# Antibody Fv variants against a DUF4440 domain-containing protein

The target was a DUF4440 domain-containing protein from Actinomycetes.

Target sequence: MPEHNPAVEAAMELELALLTPKIRSSPERVGALLHPDFHEFGASGRHWSRAAIIASLAATTGQGPRPVAVSVMRGAQLAPDLVHLTYDTEYDGSRAHRSSLWRRIDGRWLLYFHQATPFSERAV

Starting Fv, numbered sequentially along each chain: VH: QVQLVQSGAEVKKPGSSVKVSCKASGGTSTFYEIHWVRQAPGQGLEYLGYILPEYDYENYNEKFKGRVTITADKSTSTAYMELSSLRSEDTAVYYCARSEREDSGKAFDYWGQGTMVTVSS VL: DVVMTQSPLSLPVTLGQPASISCRSSQSLLSSNGVSGLYWFQQRPGQSPRRLIYKISNRDSGVPDRFSGSGSGTDFTLKISRVEAEDVGVYYCMQRIGLQFTFGQGTKLEIK

Predicted starting complex, target first:
């Protein structure tokens, strides 16, 4: 097994929870995982504020018949209160490289920043 | 050191619900999980689900999705597991277990004493 | 759905002799979800389970060094180098992959 890092494992668990429809469809639950200053660059290239992403996720409840596939997840603790995760997602043929920064605030890990970079394996 | 104390044994009729409590004392982690596991008489351990009380996030074994509800009250350090639409097959000892997530990736560090739930006509 | 298969399900052992319990998963811990673990629990007669081993091979505090865990991928083993009378009970492996947790069926260890 790789080296154990509890902070990285906590951030990975919370990242996976944020990908579930149950969490994404609930403004209260998404908000509990996001840093007050959270923002993201989405797969479309759009810059999302915290409030905008919460509202957008709530509006997309019940889309897609299958879960988001996650692969190649790696993490590093860059500081006592900072974890960096990278991973790939696949959903309905759409793929993206993803990067997340988690900050520890008052004993809680909160997502501070997320970026998606779409990519394509253009076969045939 | 954490101690988990569960509510007492219950006898229930089919079709009813049961709610088992799990009260924690102690603990130094600011990031923890409360898991629920059951064991039918003479059988093995079966996982039900967990809650992250600081995030009000729960996740369930798909087998029990729709019948199990796990909640927590942080002010009393108590987690709850409610199982609805009880059947005789739900007769089991129900355990809570606590994972201290900041202790080197350990899981299921502490277990409650178990709560016997008997479902009979 | 993950299936954890333990072997043997019943394990009679002579005091002082070694014991070995196998656990096989239908899904590899080398999964790319990032969060994973393999754990071993002991349940003595009439007691709640207790953790022996976490993350494949790490002994919990207070667990005798005669217990050891090993394995990778889908195949894992708990060994007891010299069985003592206090080791009687049922042993469970458990796998975590991401947000999913799965127990094996259990192995009942008895003294011959």
């Amino acid at each position: 097994m790789p080296e154990h890092n509890p902070a990285v494992e906590a951030a990975m668990e919370l990242e996976l929870a944020l990908l579930t429809p149950k969490i994404r469809s609930s403004p209260e639950r998404v908000g509990a995982l996001l840093h007050p200053d959270f923002h993201e660059f989405g797969a479309s290239g759009r810059h999302w504020s915290r409030a905008a992403i919460i509202a957008s996720l709530a509006a997309t409840t019940g889309q897609g018949p299958r879960p988001v596939a996650v692969s190649v997840m790696r993490g590093a603790q860059l500081a006592p209160d900072l974890v960096h995760l990278t991973y790939d997602t696949e959903y309905d043929g759409s793929r993206a490289h993803r990067s997340s920064l988690w900050r520890r605030i008052d004993g809680r890990w909160l997502l501070y920043f997320h970026q998606a970079t779409p990519f394509s394996e253009r076969a045939v | 050191q954490v101690q988990l104390v569960q509510s007492g044994a219950e006898v229930k009729k089919p079709g009813s619900s049961v709610k088992v409590s799990c009260k924690a004392s102690g603990g130094t982690s600011t990031f923890y999980e409360i898991h629920w596991v059951r064991q039918a008489p003479g059988q093995g351990l079966e996982y039900l689900g967990y809650i992250l009380p600081e995030y009000d996030y729960e996740n369930y074994n798909e087998k029990f999705k729709g019948r199990v509800t796990i909640t927590a009250d942080k002010s009393t350090s108590t987690a709850y597991m409610e199982l609805s639409s009880l059947r005789s097959e739900d007769t089991a000892v129900y355990y809570c277990a606590r994972s201290e997530r900041e202790d080197s990736g350990k899981a299921f560090d502490y277990w409650g004493q178990g709560t016997m739930v008997t479902v009979s006509s | 759905d993950v299936v954890m298969t333990q072997s043997p399900l019943s394990l009679p052992v002579t005091l002082g002799q070694p014991a070995s319990i196998s656990c096989r998963s239908s899904q590899s811990l080398l999964s790319s979800n990032g969060v994973s673990g393999l754990y071993w629990f002991q349940q003595r007669p009439g007691q709640s389970p207790r953790r022996l081993i976490y993350k494949i091979s790490n002994r919990d505090s207070g667990v005798p060094d005669r217990f050891s865990g090993s394995g990778s991928g889908t195949d894992f083993t708990l060994k007891i180098s010299r069985v003592e009378a206090e080791d009687v009970g049922v042993y469970y492996c458990m796998q975590r992959i991401g947000l999913q947790f799965t127990f094996g069926q259990g192995t009942k260890l008895e003294i011959k």

Every structure and outcome described here came from computational prediction, and none was measured.

## The light-chain CDR-L1 backbone

With light-chain S32D in place, the binder appeared to roughly match the predicted binding of the starting design, which served as the template. In CDR-L1, S32 had rested against target S71 and formed backbone-to-backbone hydrogen bonds with target V72 and M73. Aspartate kept all of this and added packing against V72, while light-chain N58 lost its hydrogen bond to target H4. Bonds between backbones need no particular side chain, which may explain the tolerance. The replacement was not kept.

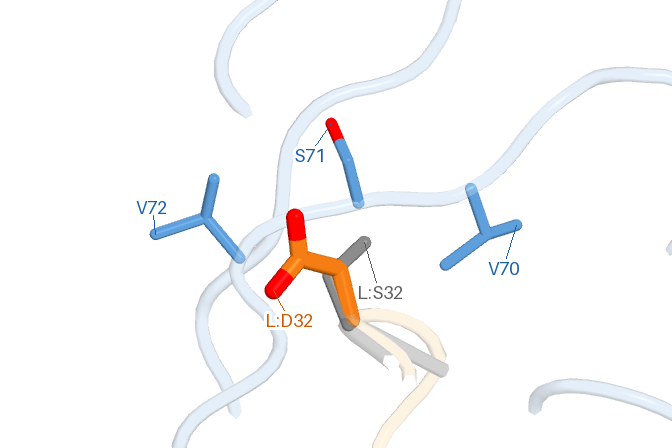
Light-chain S32D near target V70, S71 and V72, with the old side chain in gray, the new one in orange and target residues in blue. In every panel, a dashed line is a polar contact in that particular model; a bond that most other predictions lack is treated as absent in the text.

All told, the light-chain S32N design was predicted to bind about as well as the template. Asparagine made a hydrogen bond to the backbone of target M73, but the packing on target S71 and the backbone pairing that serine had provided were gone. The bond from light-chain N58 to target H4 also disappeared again. This part of the interface seemed able to rearrange at little cost, and serine stayed.

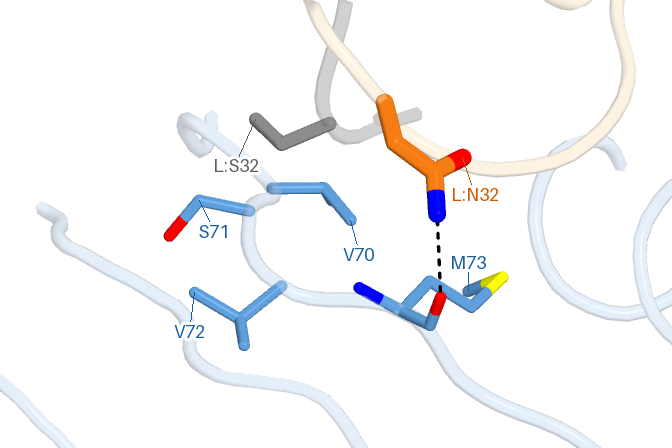
Light-chain S32N beside target V70, S71, V72 and M73.

## The aromatic residues of CDR-H2

Heavy-chain Y57F was expected to improve binding by a large margin. The tyrosine had lain against target A17 and I23, and phenylalanine held those contacts while also reaching target T20. The replacement removed only a hydroxyl, which had made no hydrogen bond to the target. Taking such a group out of water without giving it a partner is costly, so a plain ring probably suited this largely nonpolar patch better. This design became the template.

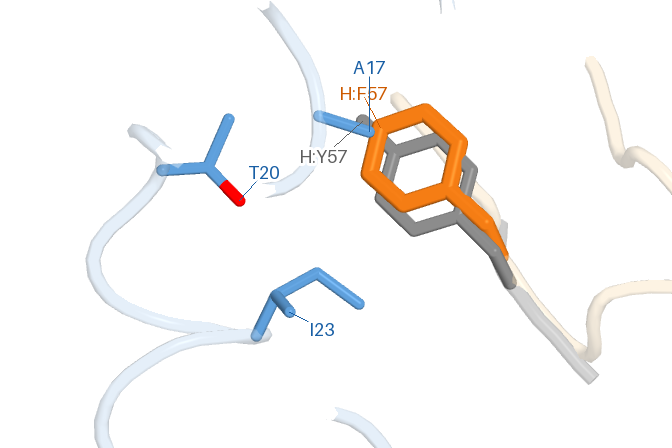
Heavy-chain Y57F with target A17, T20 and I23.

With heavy-chain Y55V, modelled binding weakened sharply. Y55 had nestled against target L14, L33 and R108 and formed a hydrogen bond to the backbone of target W109. Valine, short and unable to hydrogen-bond through its side chain, reached only L33.

The changes spread beyond that position. Heavy-chain F31 left target A10, heavy-chain R101 lost a salt bridge to target E9, and heavy-chain E54 traded its backbone hydrogen bond to target R108 for a salt bridge. Heavy-chain S104 gained a backbone hydrogen bond to target H4, but the new contacts apparently could not make up for the missing tyrosine. The template kept Y55.

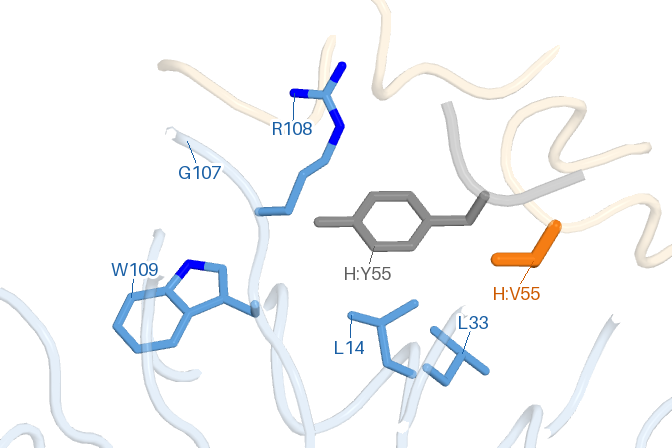
Heavy-chain Y55V among target L14, L33, G107, R108 and W109.

## Light-chain position 36 in CDR-L1

With light-chain S36H in place, the binder appeared about level with the template in the prediction. Neither serine nor histidine made a lasting contact with the target. A salt bridge formed elsewhere, between heavy-chain D56 and target R29, without evident benefit. A side chain that did not engage the target presumably had little to contribute, and the replacement was set aside.

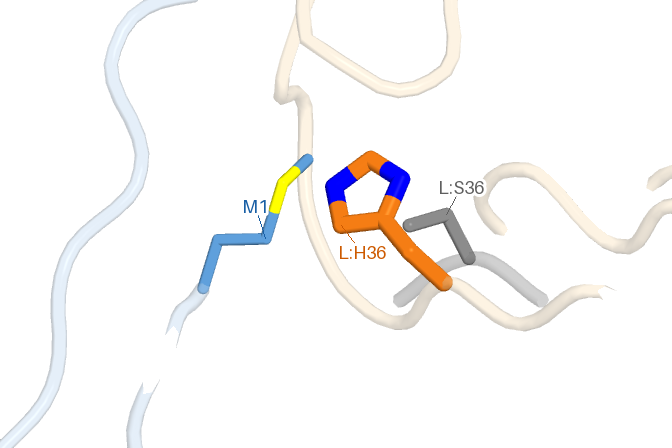
Light-chain S36H shown with target M1.

## Heavy-chain position 52 in CDR-H2

Overall, the heavy-chain L52H design was computed to bind far more weakly than the template. Leucine had only grazed target E13 and L14, and histidine made no persistent target contact. That small direct difference did not explain so large a drop.

Several other residues did change their contacts. Heavy-chain F31 came away from target L14, and heavy-chain R101 lost its salt bridge to target E9. Heavy-chain E54 exchanged its backbone hydrogen bond to target R108 for packing and a salt bridge, and heavy-chain D103 gained a hydrogen bond to target H4. The rigid, polar ring may have unsettled its neighbours while offering the target nothing in return. It was not adopted.

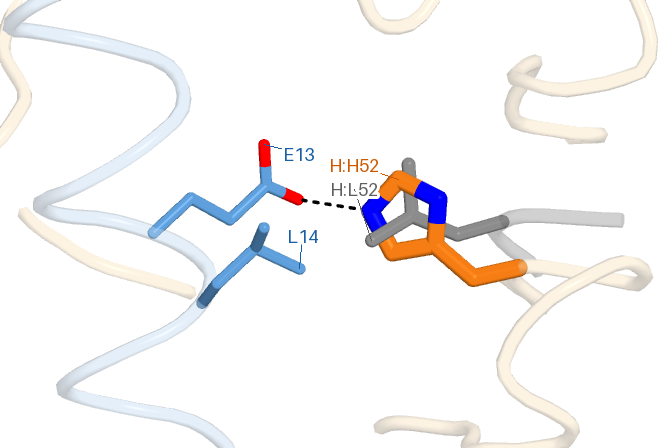
Heavy-chain L52H near target E13 and L14.

Heavy-chain L52R was expected to leave binding about where it was. In place of leucine's glancing contact, arginine lay against target E13 and formed salt bridges with target E9 and E13. A long, flexible, positive side chain suits these acidic helix residues, and that may have offset the loss of leucine in a way histidine could not. The binder also sat on the target in a different pose, however, so the result could not be read as a purely local exchange. L52 remained in the template.

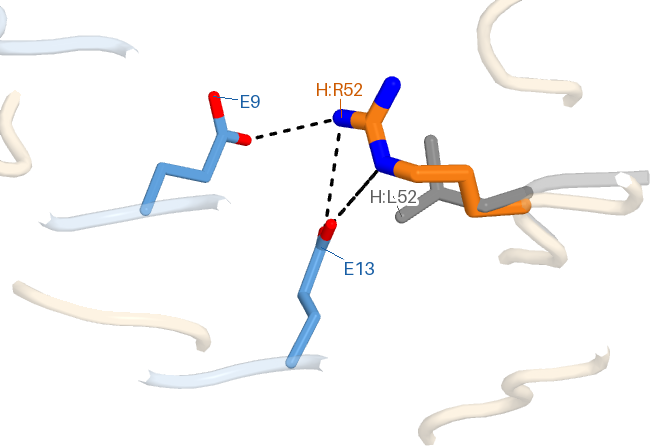
Heavy-chain L52R with target E9 and E13, the old binder laid onto the new pose.

## CDR-L1 and the target's first helix

With light-chain V35L, predicted binding improved. In the template, valine had touched only target M12. Leucine, longer by one carbon, lay across target E9, M12, E13 and L16, which line one face of a helix. Its extra reach probably let it cover more nonpolar surface, including the carbon stems of the glutamates. The replacement was carried forward, giving a template with heavy-chain Y57F and light-chain V35L.

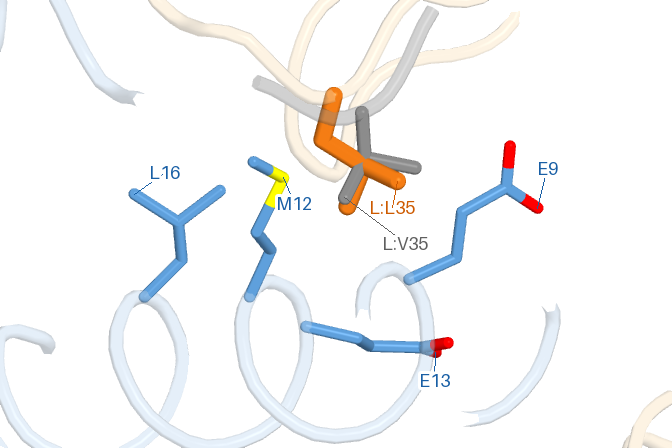
Light-chain V35L alongside target E9, M12, E13 and L16.

## CDR-H2 and the target's basic patch

With heavy-chain E58D in place, the modelled binder appeared to perform much like the new template. Glutamate had formed salt bridges with target K22 and R29. The shorter aspartate kept the bridge to K22 and packed against that residue, but no longer paired with R29. Light-chain S32 also lost its backbone hydrogen bond to target V72. A negative charge next to K22 seemed to be sufficient, and with no gain from the replacement, E58 stayed.

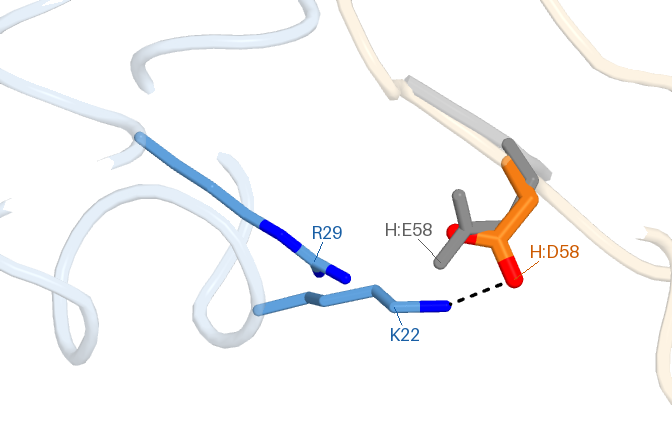
Heavy-chain E58D with target K22 and R29.

## The light-chain loops CDR-L1 and CDR-L3

On balance, light-chain S32N, now made in the updated template, gave a design predicted to bind much as before. Asparagine preserved the backbone hydrogen bonds to target V72 and M73 and gave up only serine's packing against V72. This agreed with the earlier designs at this position, where the choice among small polar side chains had mattered little. The template was unchanged.

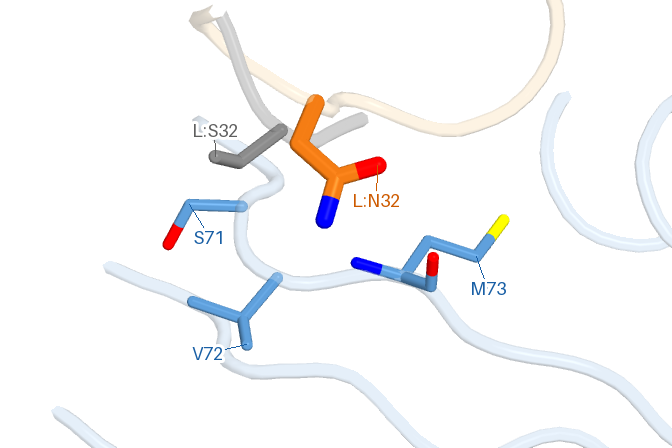
Light-chain S32N next to target S71, V72 and M73.

Light-chain L99Y was expected to weaken binding greatly. This CDR-L3 leucine had made a simple nonpolar contact with target L16. Tyrosine still touched L16 and added hydrogen bonds to the backbone of target E13 and A17, while heavy-chain E58 gained a backbone hydrogen bond to target K22. Against that, light-chain L35 lost its contact with target E9, and light-chain S32 lost its backbone bond to target V72.

The contacts alone did not account for the size of the loss. The bulky ring may have displaced the light chain slightly, and hydrogen bonds to a helix backbone often add little because its polar groups already have partners. L99 was retained.

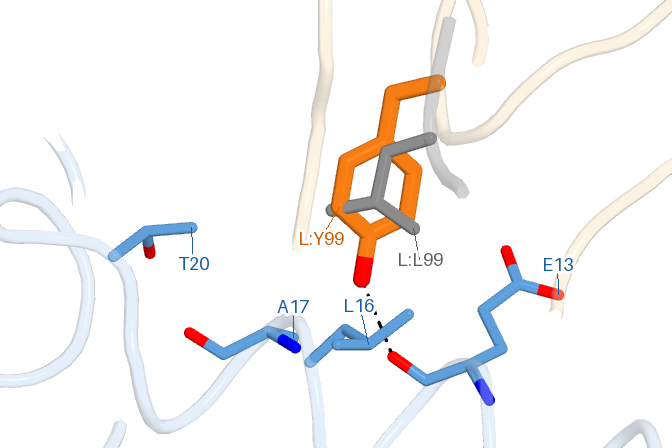
Light-chain L99Y beside target E13, L16, A17 and T20.

## Heavy-chain positions 58 and 55 in CDR-H2

With heavy-chain E58Y, computed binding weakened. Tyrosine lay against target K22 and R29 and made a backbone hydrogen bond to K22, but it could not form glutamate's salt bridges. Heavy-chain T30 lost its hydrogen bond to target G107, and heavy-chain F31 drew away from target E13 and L14. Heavy-chain E54 gained packing and a salt bridge with target R108, and light-chain N33 met target V70. Since aspartate had been tolerated here, the missing negative charge was a plausible cause of the decline. The template kept glutamate.

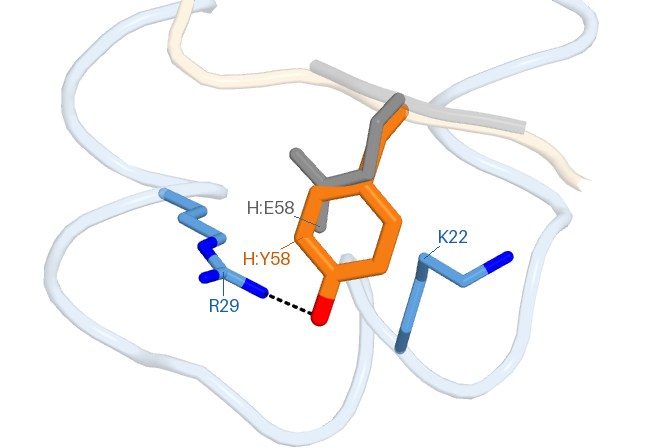
Heavy-chain E58Y near target K22 and R29.

With heavy-chain Y55L in place, the binder appeared to fall far short of the template's predicted binding. Like valine, leucine touched only target L33, giving up target L14 and R108 and the hydrogen bond to target W109. The hydrogen bonds from heavy-chain T30 to target G107 and from the heavy-chain E54 backbone to R108 went too, as did the contact between heavy-chain F31 and target E13. E54 gained a salt bridge to R108, and heavy-chain D56 a backbone hydrogen bond to target R29. Hydrophobic character alone seemed inadequate at this site, and the replacement was dropped.

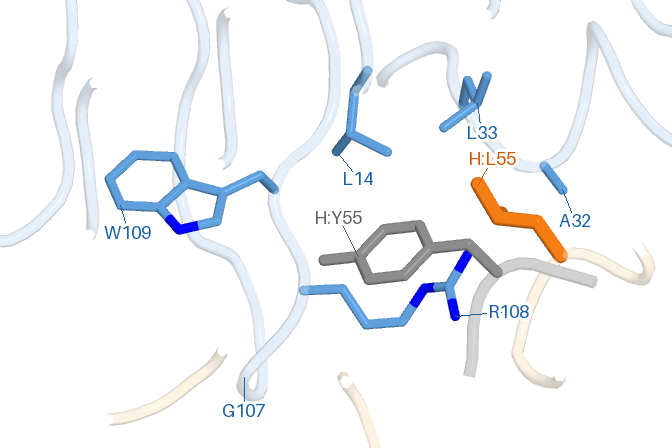
Heavy-chain Y55L among target L14, A32, L33, R108 and W109.

All told, the heavy-chain Y55M design was predicted to bind more weakly than the template, though the loss was milder than with leucine. Methionine reached target L33 and R108 but lacked tyrosine's contact with target L14 and its bond to target W109. Heavy-chain T30, F31 and E54 lost the same contacts as in the leucine design, while F31 picked up W109 and E54 gained packing and a salt bridge with R108. The long, flexible side chain probably filled part of the space left by the ring. It was not kept.

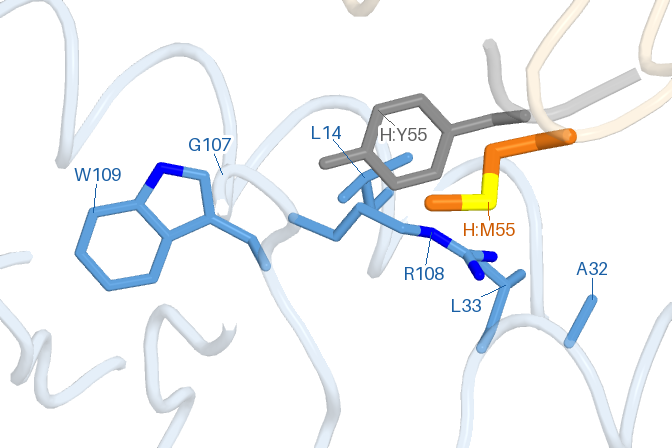
Heavy-chain Y55M with target L14, A32, L33, R108 and W109.

Heavy-chain Y55N was expected to weaken binding, and the template stayed as it was. Asparagine touched target L14 and L33 but missed target R108 and made no hydrogen bond to target W109. The same losses recurred at heavy-chain T30, F31 and E54, although E54 gained packing against R108.

Every replacement of Y55 had thus lost the bond to W109, along with the E54 backbone bond to R108. Valine and leucine, which held only L33, fared worst, whereas methionine and asparagine also held R108 or L14. This suggested that both the breadth of the ring and its hydrogen bond mattered.

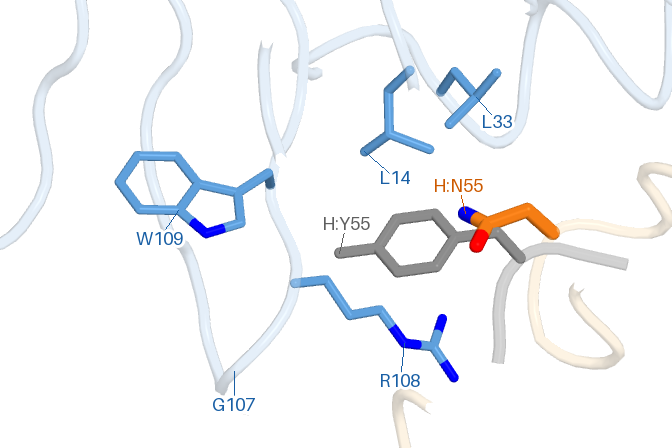
Heavy-chain Y55N beside target L14, L33, G107, R108 and W109.

## The whole interface

The best design overall carried heavy-chain Y57F and light-chain V35L. It was predicted to bind far better than the starting Fv, and its interface was modelled with confidence.

Final Fv: VH: QVQLVQSGAEVKKPGSSVKVSCKASGGTSTFYEIHWVRQAPGQGLEYLGYILPEYDFENYNEKFKGRVTITADKSTSTAYMELSSLRSEDTAVYYCARSEREDSGKAFDYWGQGTMVTVSS VL: DVVMTQSPLSLPVTLGQPASISCRSSQSLLSSNGLSGLYWFQQRPGQSPRRLIYKISNRDSGVPDRFSGSGSGTDFTLKISRVEAEDVGVYYCMQRIGLQFTFGQGTKLEIK

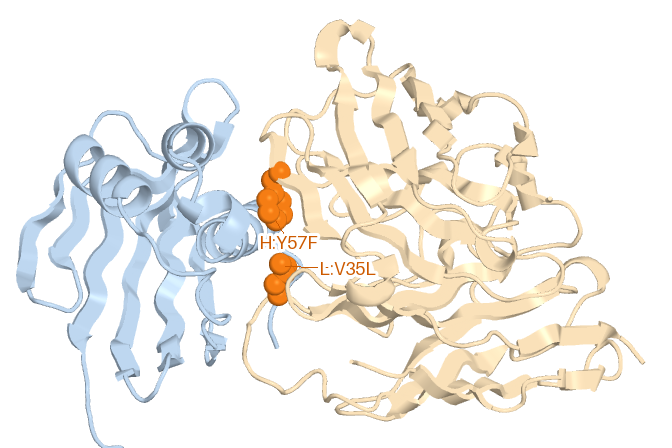
The whole final complex, with the target in pale blue, the binder in pale orange and the side chains that differ from the start as orange spheres.

The predictions favored close nonpolar packing along the target helix from E9 to A17 and on nearby I23. That meant phenylalanine over tyrosine at heavy-chain 57, and leucine at light-chain 35 and 99. Heavy-chain F31 and L52 covered more of the same helix. At heavy-chain 55 they favored tyrosine, which spanned target L14, L33 and R108 while bonding to the backbone of target W109.

They also favored an acidic residue at heavy-chain 58, facing target K22 and R29. Target E9 and E13 were met by the positive charges of heavy-chain R101 and light-chain K55 and R96, with a further hydrogen bond from heavy-chain Y50 to E13, although none of those binder positions was varied. Light-chain 32 worked mainly through its backbone and accepted other small polar residues, and light-chain 36 tolerated histidine.

The choices to avoid, by these predictions, were smaller nonaromatic residues at heavy-chain 55, histidine at heavy-chain 52, and tyrosine at heavy-chain 58 or light-chain 99. Added hydrogen bonds and salt bridges did not reliably help. The favored replacements were small adjustments to nonpolar fit at positions that already touched the target.